The surface covered by the binder was a largely helical face of a chromobox protein 3-like protein from Aphis. Aliphatic and aromatic side chains ran along its middle, and charged residues lay at its margins. The binder was a nanobody (VHH), numbered here sequentially along the chain. All structures and outcomes were computed, and none of the binders was made or assayed.

Target sequence: MGNRKKYIFDPHKDPFINGYKCGLRPRAILAVVKIRGSRYCIMKWKGTEDASFVKYTFARDKFPVIVIKFYEQLAIQLQRE

Starting nanobody sequence: QVKLQESGGGLVQPGGSLRLSCASSVPLSRFHFFGWYRQAPGKQRELVAGILSPDNTAYADSVKGRFTISRDDAKNTVFLQMNSLTTEDTAVYYCNAIGERGGIPSAYWGQGTQVTVSS

In the starting model, the binder's CDR1 (H32, F33) and CDR2 (L52, N56, A58) together covered a helical stretch from target R60 to Y71, with N56 hydrogen-bonded to target D61. CDR3 continued over target L74, A75 and L78, and its E100 formed a salt bridge with R39 on a target strand. Framework residues L47 and W109 lay against target E72 and Q79, respectively. Each step altered the best design so far, termed the parent, and was compared with it.

Step 1 combined F33->K in CDR1 with T57->W in CDR2, and the variant ranked far lower than the parent. F33 had rested on target I68 and Y71, whereas T57 only grazed I68. The variant could not be placed reliably on the target. A charged lysine probably suited this nonpolar patch poorly, although the bulky tryptophan may also have contributed.

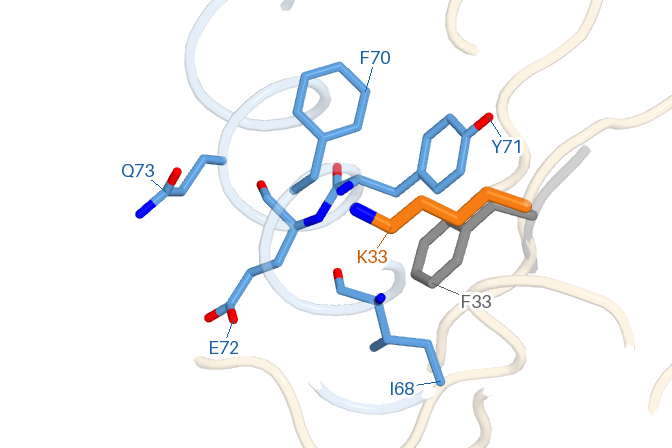
F33->K overlaid on the parent's pose near target I68, Y71 and E72, with the old side chain gray, the new one orange and target residues blue. Dashes in these pictures mark polar contacts in a single prediction; the discussion ignores those that don't recur across predictions.

In step 2, I98->S in CDR3 was strongly disfavored by the calculation. The isoleucine had lain against target Y71, L74 and A75, and with serine no dependable binding pose emerged. A small hydroxyl-bearing side chain presumably could not cover this hydrophobic surface.

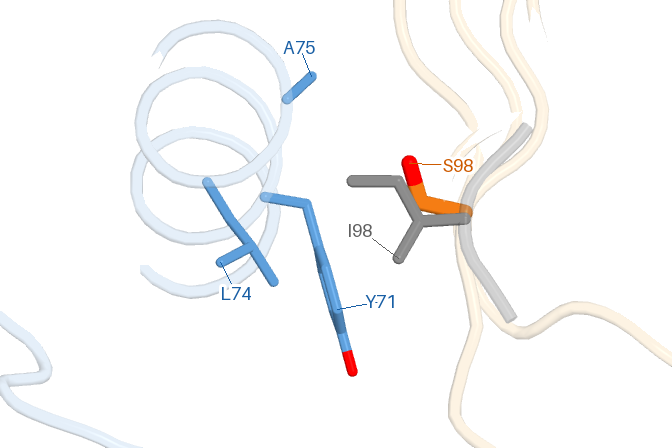
I98->S overlaid on the parent's pose, with target Y71, L74 and A75.

Step 3 introduced F33->W, which was far inferior by the score. The tryptophan retained the contacts with target I68 and Y71 and also reached E72. Elsewhere, binder Y37 met target I76, while binder A58 parted from target V65. The larger ring may have disturbed the seating of the neighboring loop, and the added contacts evidently did not compensate.

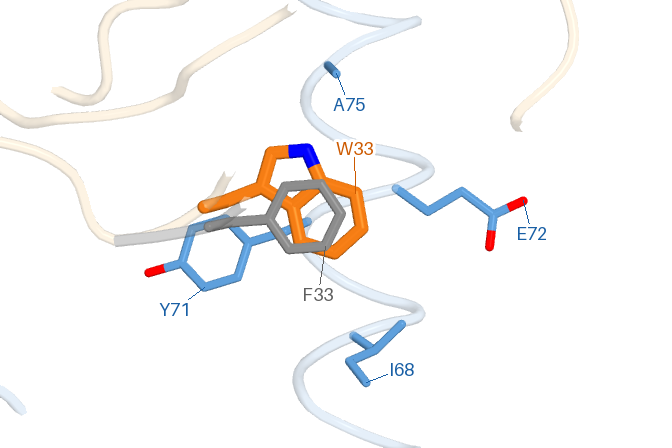
F33->W beside target I68, Y71, E72 and A75.

The change in step 4, N96->Y in CDR3, was predicted to be very harmful. Tyrosine pressed against target A75, which asparagine had only brushed, but the binder shifted. Binder L52 lost target R60, and binder I98 lost target L74. The ring seemed to need more room than the original pose allowed.

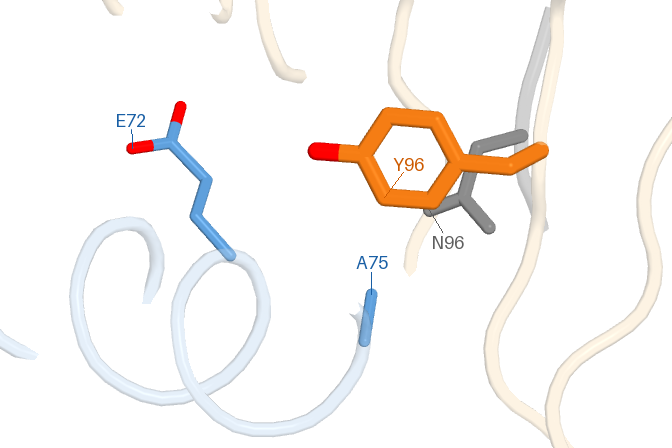
N96->Y beside target E72 and A75.

With I98->T, step 5 ranked lower than the parent. Threonine still touched target Y71 and L74 but no longer A75, and binder Y37 gained a contact with target I76. Threonine is branched like isoleucine but shorter and more polar, which may explain why it cost less than serine yet still fell short.

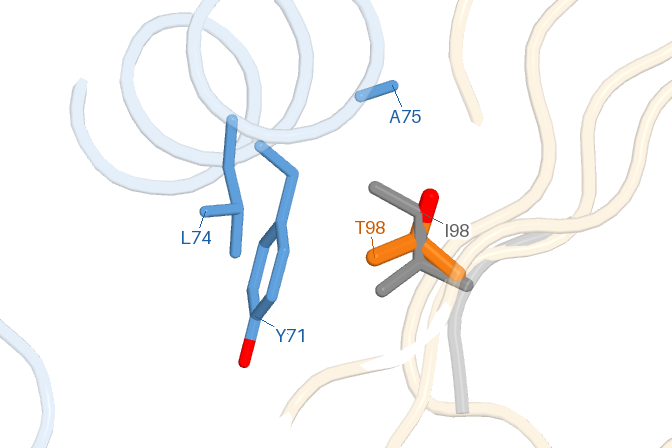
I98->T beside target Y71, L74 and A75.

Step 6 paired I51->Y and T57->R, both in CDR2, and was markedly inferior by the score. Both original residues had been at the fringe of target I68. The arginine remained there, and the tyrosine made no persistent contact with the target. These small differences did not explain the result.

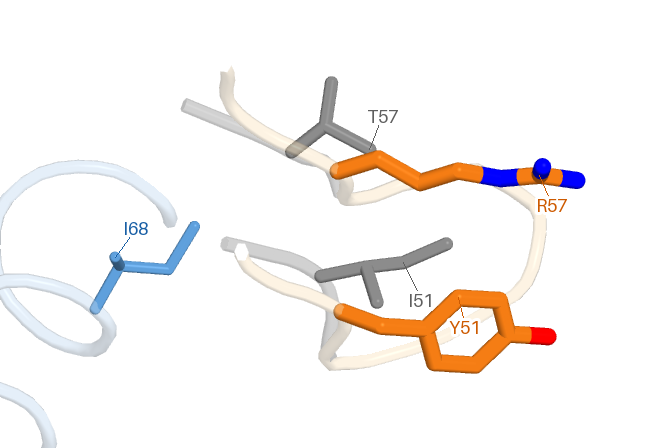
I51->Y and T57->R near target I68.

In step 7, H32->D and L52->I were together predicted to be harmless, ranking about level with the parent. The aspartate stayed against target Y71 and formed a salt bridge with target R39, while binder E100 lost its own, so one acidic partner replaced another. At position 52, isoleucine kept target R60, V67 and I68 but gave up P64 and Y71. A gain at one site could have masked a loss at the other, and the starting design remained the parent.

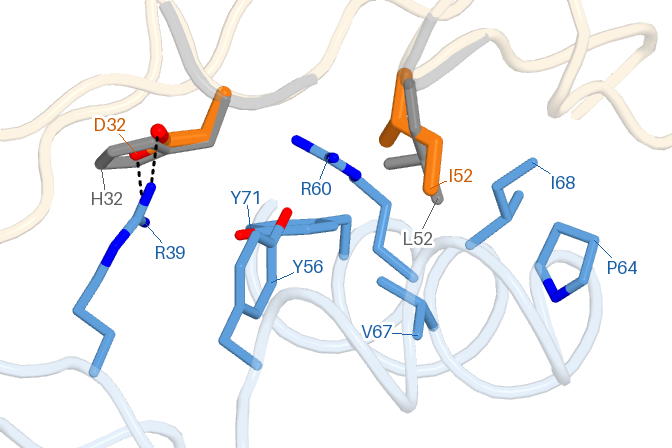
H32->D and L52->I with target R39, R60, P64, V67, I68 and Y71.

Step 8 tested H32->L, which was favored by the calculation. Histidine had contacted target Y71, whereas leucine lay against both Y71 and R39, although binder I98 lost its contact with target L74. Leucine plausibly fitted well between the aromatic ring and the aliphatic part of the arginine. This variant became the parent.

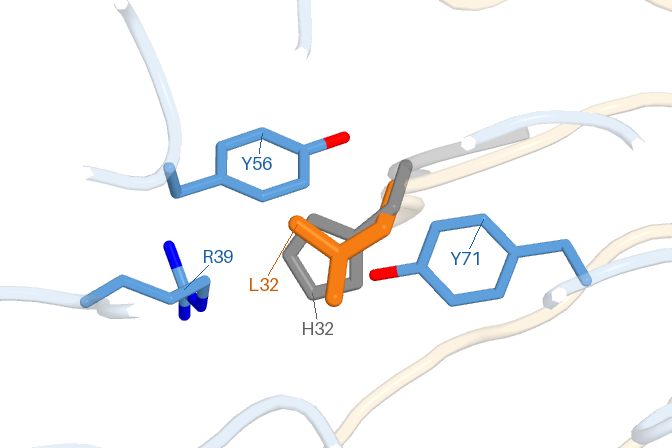
H32->L beside target R39, Y56 and Y71.

D55->R in CDR2, the change in step 9, ranked much lower. Neither side chain was in lasting contact with the target, so the contacts offered no explanation. The charge reversal might have altered the loop's conformation or its longer-range electrostatics.

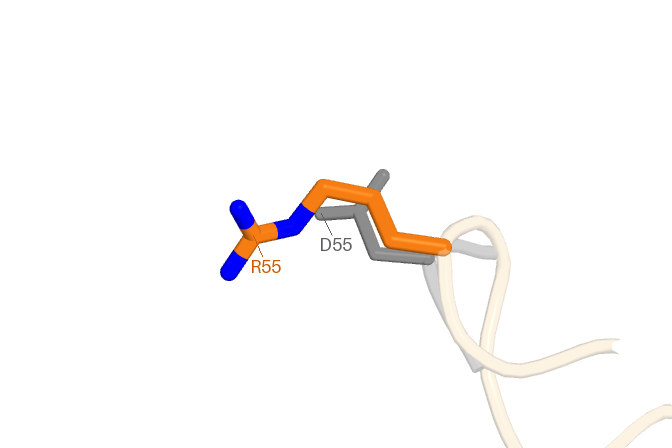
D55->R, with no target residue close enough to be drawn.

In step 10, L52->M was predicted to be highly detrimental. Leucine had nestled among target R60, P64, V67, I68 and Y71, and the methionine variant had no well-defined position on the target. Hydrophobicity alone was apparently insufficient here, and the longer, more flexible chain may have fitted badly.

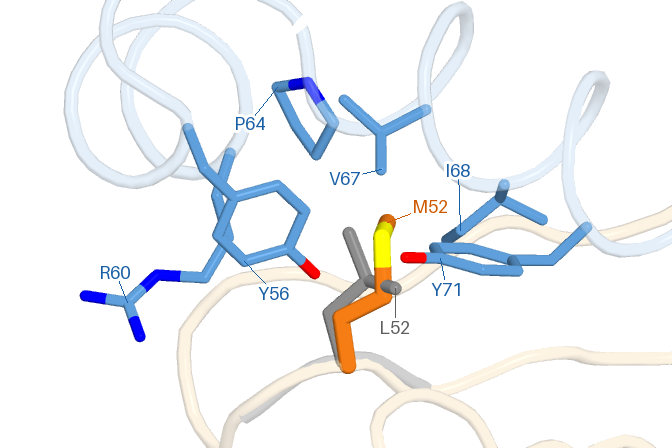
L52->M overlaid on the parent's pose among target R60, P64, V67, I68 and Y71.

Step 11 made the CDR3 change A107->F, which the calculation heavily disfavored. Alanine had sat against target L78, and with phenylalanine the model of the complex became uncertain. A gap suited to a methyl group probably could not accept an aromatic ring.

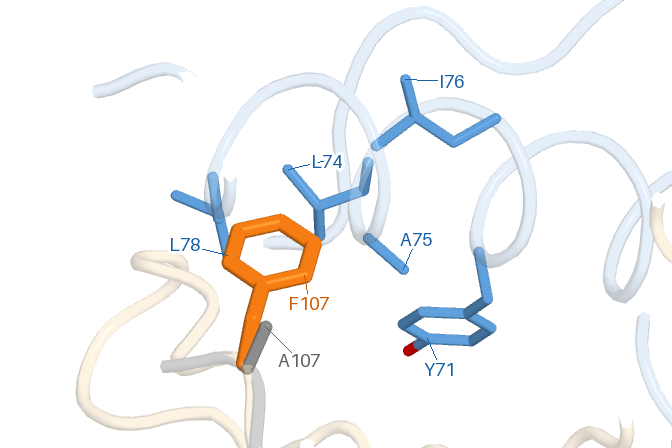
A107->F overlaid on the parent's pose near target L74, A75 and L78.

For step 12, A58->G in CDR2 was superior by the score. Alanine had contacted target V65 and I68, while glycine made only a glancing contact with I68. The contacts therefore did not account for the gain, though greater backbone freedom may have let CDR2 settle more comfortably. The change was carried forward with H32->L.

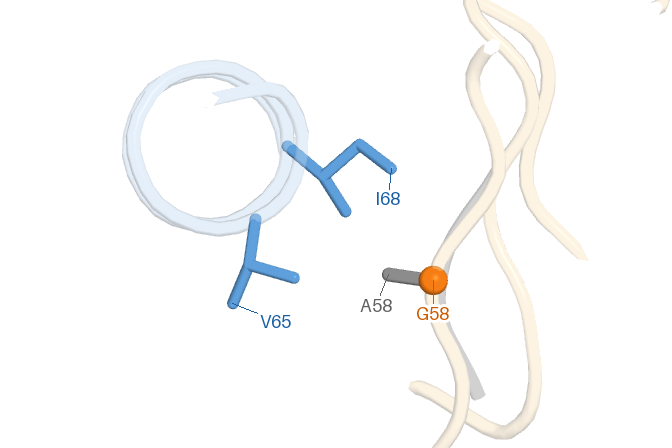
A58->G beside target V65 and I68.

Step 13, L52->Y, ranked far below the new parent. The leucine's fit against the target helix from R60 to Y71 gave way to an unreliable pose. As with methionine, the side chain may have been too long for the site.

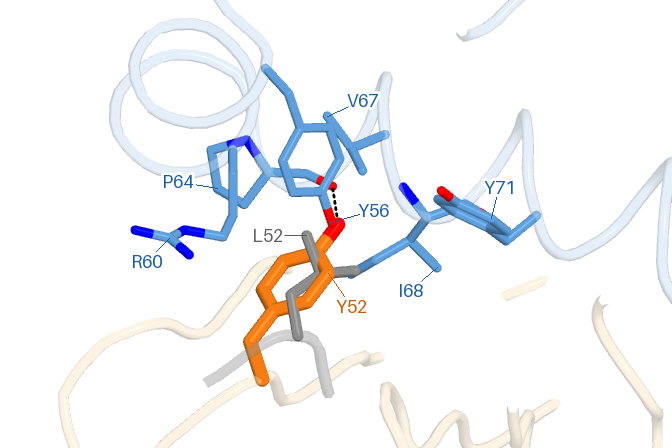
L52->Y overlaid on the parent's pose among target R60, P64, V67, I68 and Y71.

Step 14 applied L52->I alone, and it was strongly disfavored. As in step 7, isoleucine held target R60, V67 and I68 but lost P64 and Y71, suggesting that shape mattered even between isomers. The earlier neutral result may have reflected compensation by H32->D, but the parents also differed at position 58 and in having leucine or histidine at 32.

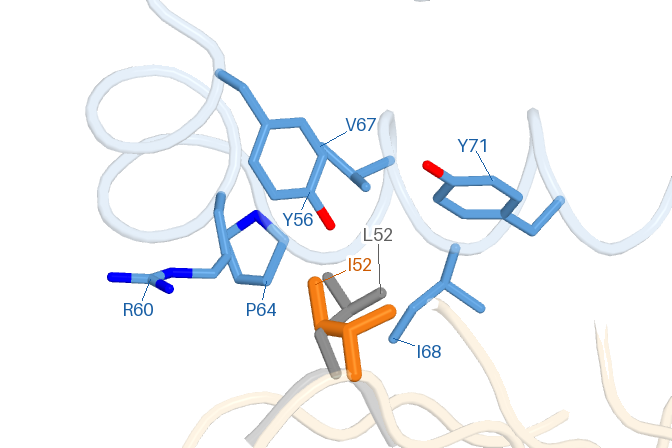
L52->I among target R60, P64, V67, I68 and Y71.

In step 15, F33->L together with E100->F was far inferior by the score. The pair removed both the aromatic ring facing target I68 and Y71 and the carboxylate paired with target R39, and no trustworthy pose was found. Either loss could have been responsible.

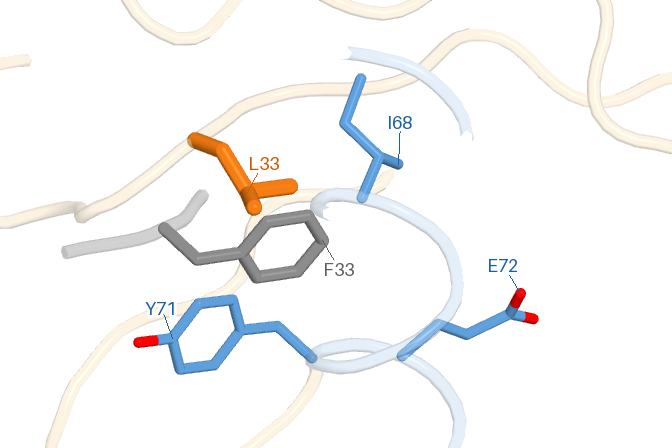
F33->L near target I68, Y71 and E72.

Step 16 coupled F33->L with I51->F and was predicted to be severely harmful. The binder again lacked a reliable placement, although E100 was retained and I51 had made no stable target contact in the parent. The shared change cast suspicion on the loss of the ring against target I68 and Y71, but an effect of the bulkier residue at 51 could not be excluded.

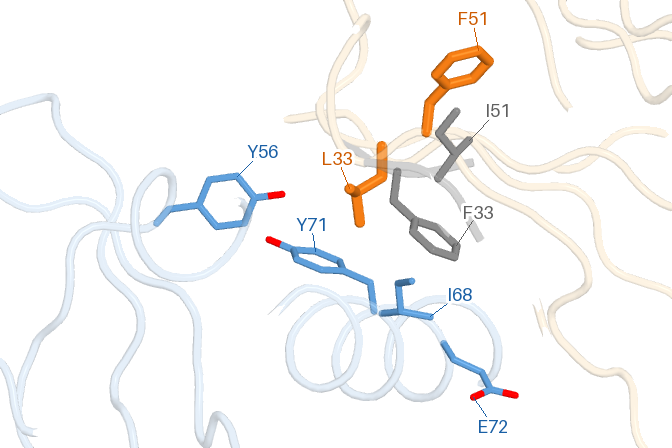
F33->L and I51->F near target Y56, I68, Y71 and E72.

The changes in step 17 were F33->Y and L52->V, and the variant ranked higher. Tyrosine preserved the contacts with target I68 and Y71, while valine touched R60 and I68 but no longer P64, V67 or Y71. Binder S53 took over from N56 against target R60, and binder I98 regained target L74. The smaller valine may have allowed the loops to reseat around a conserved aromatic contact, but neither change was tested alone. Both passed into the new parent.

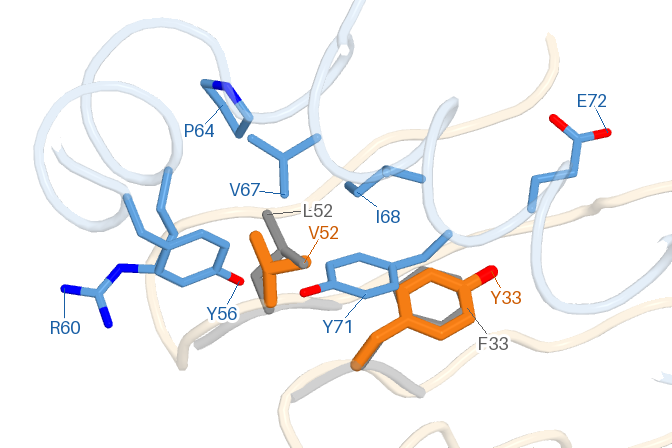
F33->Y and L52->V with target R60, P64, V67, I68, Y71 and E72.

Step 18 introduced I98->W, which ranked far lower. Isoleucine had fitted against target Y71, L74 and A75, whereas the tryptophan variant could not be positioned with confidence. Taken with serine and threonine, this suggested a site that needed a nonpolar side chain of moderate size.

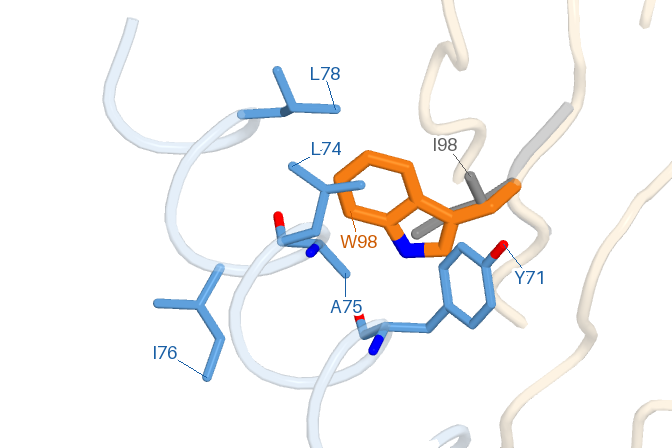
I98->W overlaid on the parent's pose near target Y71, L74, A75 and L78.

In step 19, the CDR3 changes N96->D and E100->K were sharply disfavored, and the pose was again indeterminate. Lysine put a positive charge where glutamate had paired with target R39, and aspartate put a negative charge where asparagine had skimmed target A75. Repulsion from R39 and partial burial of the aspartate were both plausible causes.

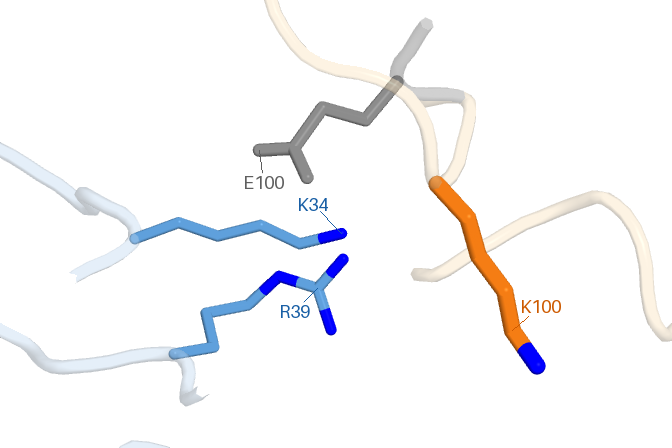
E100->K overlaid on the parent's pose near target K34 and R39.

The best design overall came from step 17 and carried H32->L, F33->Y, L52->V and A58->G. It ranked far higher than the starting design, and its interface was modelled with confidence.

Final nanobody sequence: QVKLQESGGGLVQPGGSLRLSCASSVPLSRFLYFGWYRQAPGKQRELVAGIVSPDNTGYADSVKGRFTISRDDAKNTVFLQMNSLTTEDTAVYYCNAIGERGGIPSAYWGQGTQVTVSS

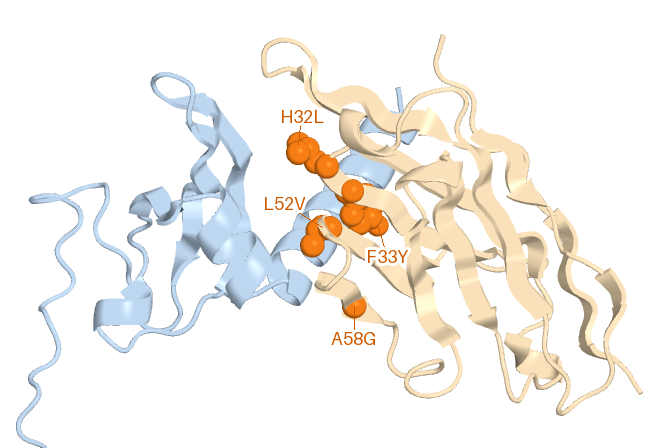
The final complex, with the target pale blue, the binder pale orange and the side chains that differ from the start shown as orange spheres.

Overall, the predictions favored closely fitted, mostly nonpolar coverage of target I68, Y71, L74 and A75. On the binder, this meant leucine at 32, a phenylalanine or tyrosine ring at 33, and isoleucine at 98 in preference to smaller polar residues or tryptophan. CDR2 was best served by glycine at 58 and by leucine at 52, or valine there when accompanied by Y33. The best model also retained binder E100 paired with target R39, N56 hydrogen-bonded to target D61 and a small A107 against target L78, with framework Y37, L47 and W109 covering target E72, A75 and Q79.

The calculations argued against tryptophan at 33, methionine, tyrosine or a lone change to isoleucine at 52, aromatic bulk at 96 or 107, and arginine at 55. Variants that enlarged 51 or 57, removed the ring at 33 or replaced E100 also fared poorly, though only in paired changes. Added bulk and extra contacts were no guarantee of better predicted binding, and the fit of each side chain appeared to matter more.